# Reshaping a minibinder against a clostridial HEPN domain

The surface covered by this binder belongs to a HEPN domain-containing protein from Clostridia. It is a largely helical face where aromatic side chains and methionines lie among charged residues, with loops alongside.

Target sequence: MKISLAEKDVYARWISSAEDMLKMAENDRKEGFYVWSYYKSRRAAEYALKGLLRGMGILGFNEPYLLQLITRVGQEGIEFSEEVKECAKNLDKNYIIPEDGKHFESKDDQFIDAETAEQAVSWAGEIVGFIKEACC

The 88-residue starting minibinder: QKSLFTEFALEEIADLLELFAILFEQNGSDVSEIRGIVDSIFAAAETMDPDSLKNYLIPQFEKLVYAAGEDDGELADYFIKEFERILQ

The binder began with its first and fourth helices against the target. All structures and binding outcomes here were computed, and none was measured. In each round, a script made substitutions in the best binder so far, called the parent sequence.

## Round 1: E12F + E25M

Binder E12 lay against target M21 and Y47, hydrogen-bonding to the latter, while E25 grazed target F104, S106 and K107. Computed binding fell sharply, and no reliable pose emerged. Phenylalanine cannot keep that hydrogen bond, but either substitution could be responsible.

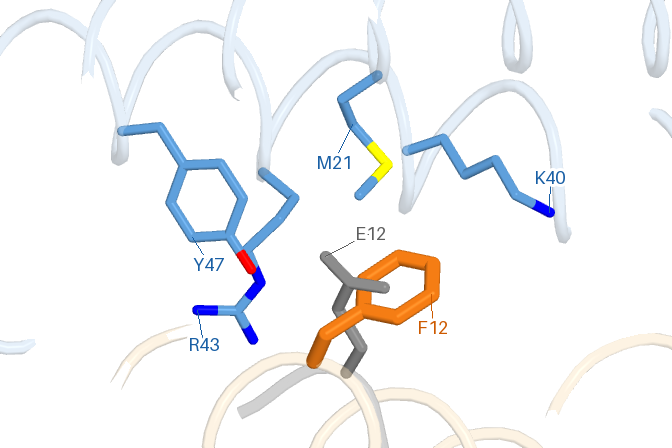
E12F overlaid on the parent's pose near target M21, K40, R43 and Y47, with the old side chain gray, the new one orange and target residues blue. Each close-up shows one of several predicted models, with close polar atoms joined by dashes; the discussion ignores those that don't recur across predictions.

## Round 2: E25A

Here E25, at the fringe of the target's F104–K107 loop, changed alone. The variant ranked far worse and could not be placed confidently. Such light contacts do not explain so large a drop.

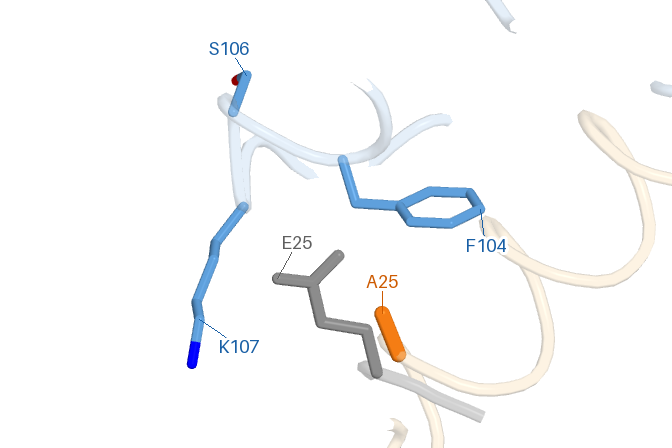
E25A overlaid on the parent's pose beside target F104, S106 and K107.

## Round 3: E7N

Binder E7 rested on target W14 and formed a salt bridge with R54. The calculation disfavored the change and left the pose uncertain. Shorter and neutral, asparagine presumably gave up the charge pairing.

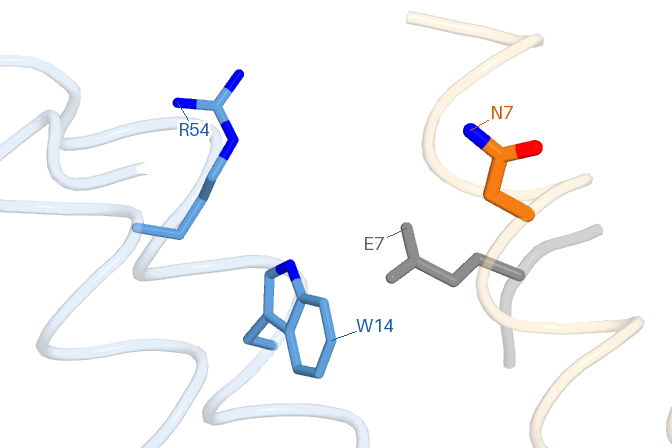
E7N with target W14 and R54.

## Round 4: D15P

D15, in the binder's first helix, met target Y39 and paired with R43. Computed binding dropped steeply, with no dependable pose. Proline removes the charge and a backbone hydrogen-bond donor, so both salt bridge and helix may have suffered.

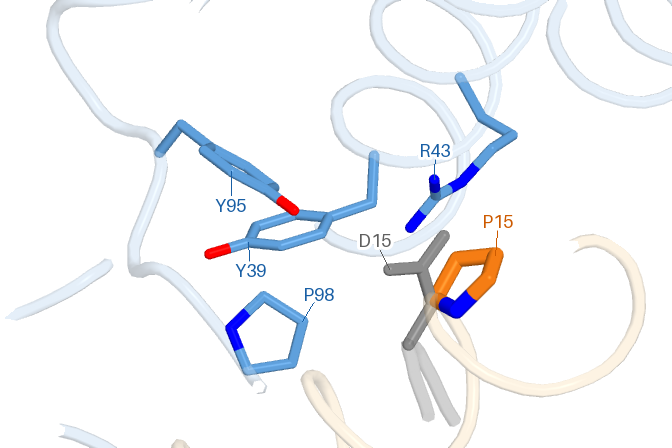
D15P overlaid on the parent's pose near target Y39, R43, Y95 and P98.

## Round 5: E11R

Binder E11 bridged target R43 and K50, close to the like-charged E46. Reversing its charge ranked worse and left docking unresolved. Repulsion from R43 and K50 probably outweighed any attraction to E46.

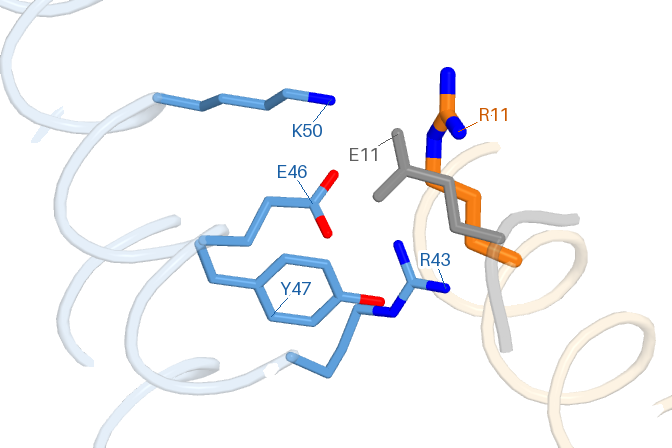
E11R among target R43, E46, Y47 and K50.

## Round 6: E18D + F42P

Binder E18 leaned on target P98, and F42 brushed target E99. The pair was computed to be unfavorable and gave no trustworthy pose. Aspartate offers less packing surface, and proline may have disrupted the binder's second helix.

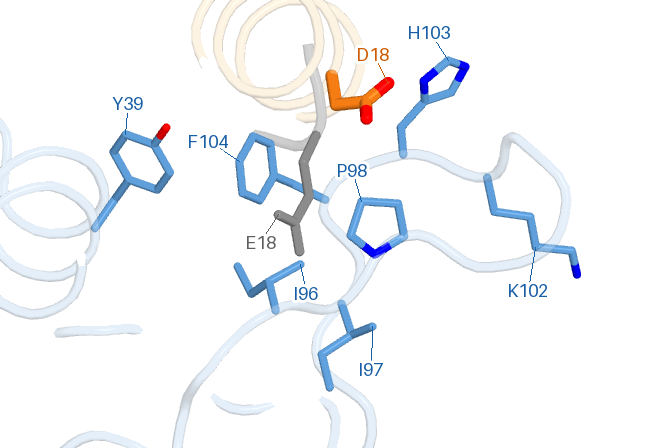
E18D near target Y39, I96, P98 and F104.

## Round 7: E18R + F79Y

The same contact between E18 and target P98 was involved, along with F79, which sat against target W36. Computed binding went down, and placement was uncertain. Arginine kept a charge beside a nonpolar ring and tyrosine added a hydroxyl; either may have fitted poorly.

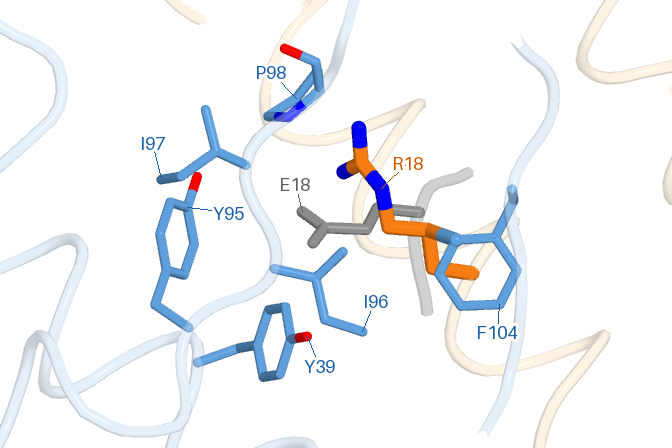
E18R near target Y39, I96, P98 and F104.

## Round 8: E18I

This time E18, the neighbor of target P98, was the only residue replaced. The design ranked better and became the parent sequence. I18 reached target I96 as well as P98, and binder D15 gained a hydrogen bond to target Y95. A branched hydrocarbon plausibly suits this nonpolar loop patch better than a charged side chain.

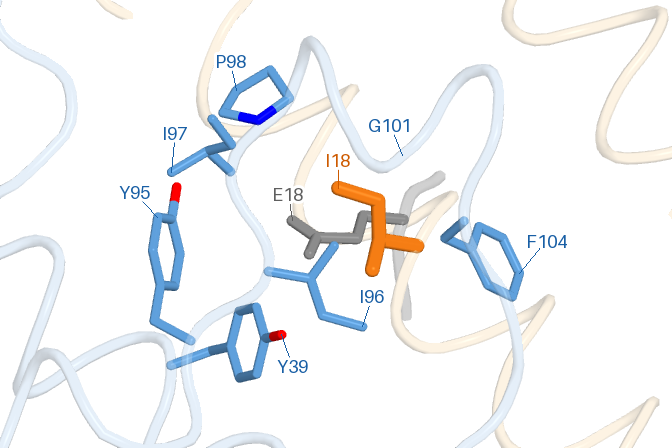
E18I beside target Y39, Y95, I96 and P98.

## Round 9: E25G + L75Y

In the new parent, E25 touched target S106 and L75 touched target W36. The calculation disfavored the pair. Neither replacement held a lasting contact, although binder I22 picked up target F104. Losing either old contact could account for the decline.

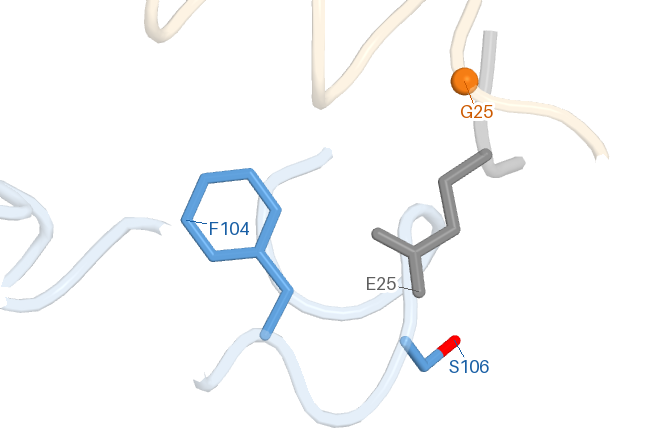
E25G beside target F104 and S106.

## Round 10: E7Q + R35T

Binder E7 now paired with target R13 and R54 and hydrogen-bonded to W14. R35, on the second helix, lay against target F104 and bonded to its backbone. Computed binding declined. Q7 only skimmed W14, T35 lost steady contact, and D15 lost its bond to target Y95. Together with E7N, this suggests position 7 benefits from negative charge, though R35T clouds the comparison.

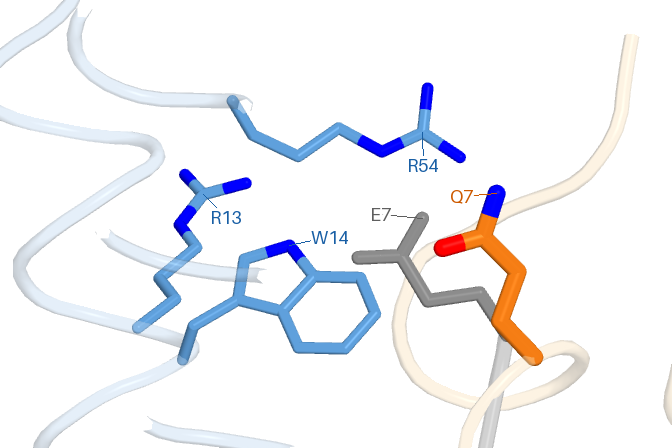
E7Q with target R13, W14 and R54.

## Round 11: Q26M + R85Q

Binder Q26 scarcely reached target F111, while R85 rested on target M24 near the like-charged K40. The variant ranked much worse, without a credible pose. Lost packing on M24 may have contributed, but these contacts explain little.

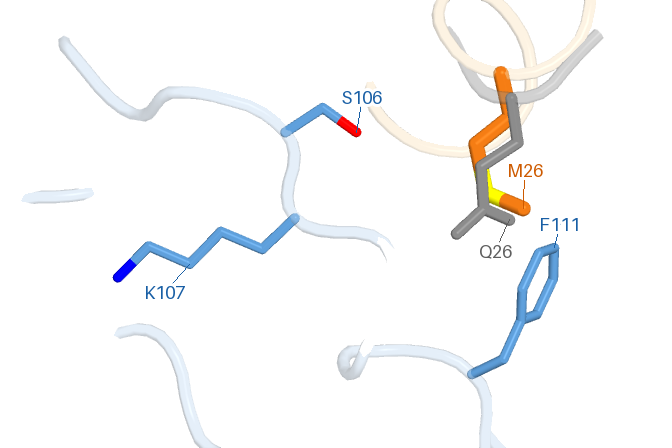
Q26M overlaid on the parent's pose near target S106, K107 and F111.

## Round 12: L19Y + K81Y

Binder L19 nestled against target V35, W36 and Y39; K81 had no regular target partner. The combination was computed to be unfavorable. Y19 kept V35 and W36 but lost Y39, while Y81 stayed out of contact. Binder L75 also left W36 as D15 and E82 met it, suggesting the larger ring shifted the fit.

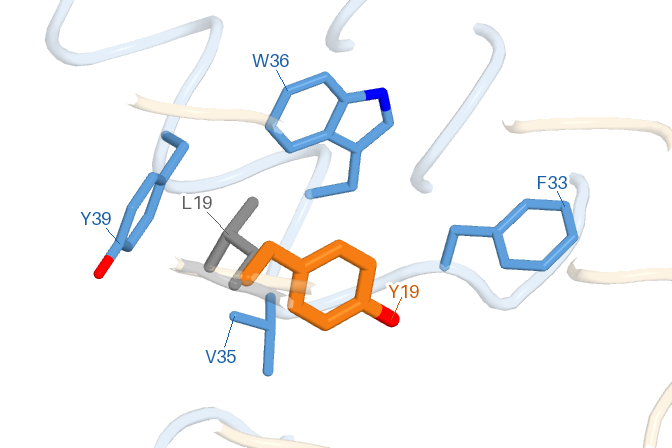
L19Y with target F33, V35, W36 and Y39.

## Round 13: L19D

L19, on that same V35, W36 and Y39 patch of the target, changed alone. Computed binding plunged, and no convincing pose remained. Burying a carboxylate there is probably costly; both replacements point toward a leucine-sized hydrophobe.

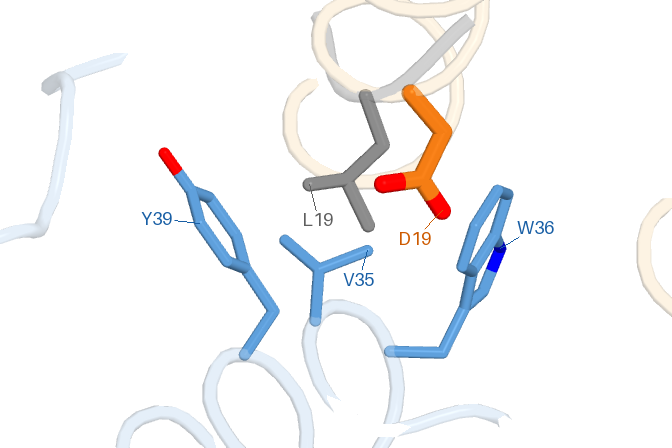
L19D overlaid on the parent's pose against target V35, W36 and Y39.

## Round 14: E11D + Y78H

Binder E11 paired with target R43 and K50. Y78 hydrogen-bonded to target D28 and K40 and lay against F33 and W36. The calculation favored the pair, and both were carried forward. D11 kept the salt bridges, while H78 kept the aromatic packing without those hydrogen bonds. Elsewhere, binder I18, L23 and E82 reached target F104, V35 and W36, respectively, though L75 left W36. Smaller side chains may have eased the fit, but neither substitution was isolated.

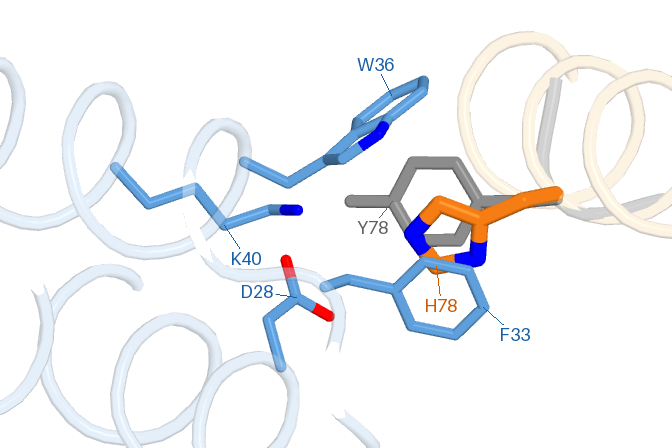
Y78H with target D28, F33, W36 and K40.

## Round 15: L4D + R35A

Binder L4 had no persistent target contact, whereas R35 lay along target K102 and F104. This variant ranked worse. Neither new residue engaged the target, and binder I18 and E74 lost target F104 and F33, respectively. As with R35T, a short side chain may have left the loop unsupported, though both came with another substitution.

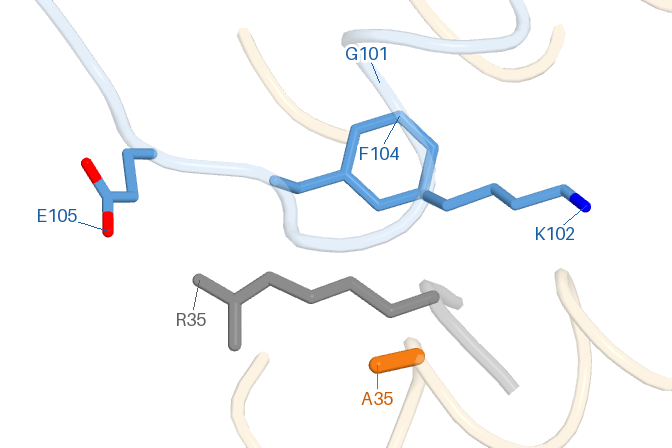
R35A near target G101, K102, F104 and E105.

## Round 16: A14V + E82D

Binder A14 touched target P98. E82 met target W36 and paired with K40, near the like-charged D28. Computed binding went up, and this became the parent sequence. V14 stayed on P98, while D82 kept K40, hydrogen-bonded to W36 and no longer crowded D28. Binder H78 gained a hydrogen bond to D28 and L75 regained W36, although L16 and L23 lost contacts. Fuller packing, reduced repulsion or both could explain the gain.

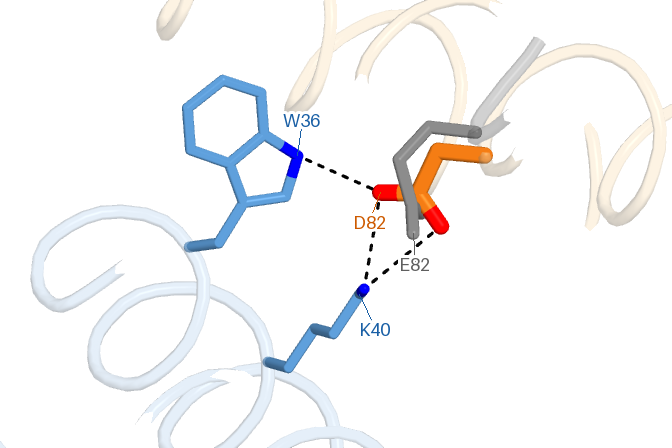
E82D with target W36 and K40.

## Round 17: L4D + F20Y

Neither L4 nor F20 of the binder touched the target consistently. The pair was strongly disfavored by the calculation, and the pose became unreliable. Interface contacts do not explain this; the binder's own fold may have been disturbed.

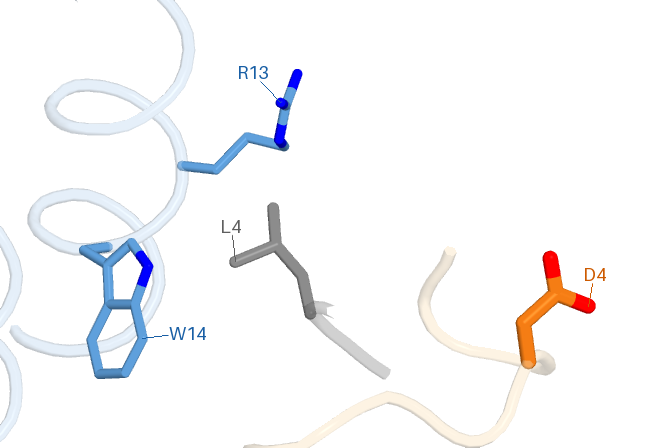
L4D overlaid on the parent's pose near target R13 and W14.

## The resulting design

The best design came from round 16 and carried E11D + A14V + D15's neighbor E18I + Y78H + E82D. It ranked far better than the start, with a confidently predicted interface.

Final sequence: QKSLFTEFALDEIVDLLILFAILFEQNGSDVSEIRGIVDSIFAAAETMDPDSLKNYLIPQFEKLVYAAGEDDGELADHFIKDFERILQ

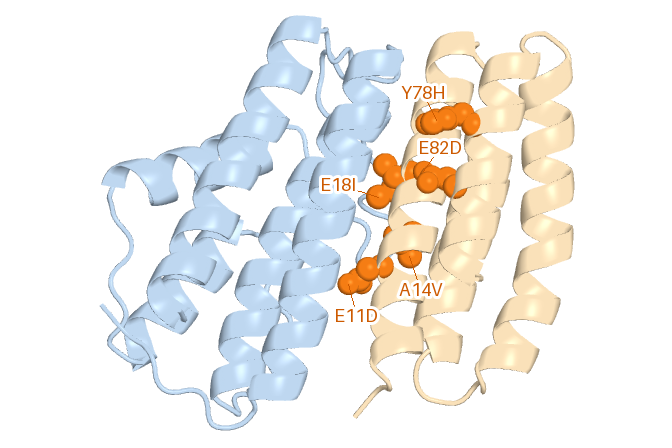
The final complex, with the target pale blue, the binder pale orange and side chains that differ from the start as orange spheres.

## What this target wants

The predictions favor a first helix that combines acids with nonpolar packing. Binder E7 pairs with target R54, D11 and D15 pair with R43, and E12 hydrogen-bonds to Y47. F8, never varied, covers target W14, S17 and Y47. Medium-sized hydrophobes suit positions 18 and 19, with isoleucine on target I96 and P98 and leucine on V35, W36 and Y39. The lone gain traceable to a single substitution was E18I.

On the fourth helix, the favored arrangement surrounds target W36 with L75, H78, F79 and D82, while H78 bonds to target D28 and D82 pairs with K40. At the target's F104–S106 loop, the predictions support keeping binder E25 and, more tentatively, R35.

The calculations argue against neutralizing position 7, reversing the charge at 11, putting an acid or probably a bulky ring at 19, and placing proline within a helix. Even lightly engaged positions call for care, since trimming E25 alone sharply lowered predicted binding.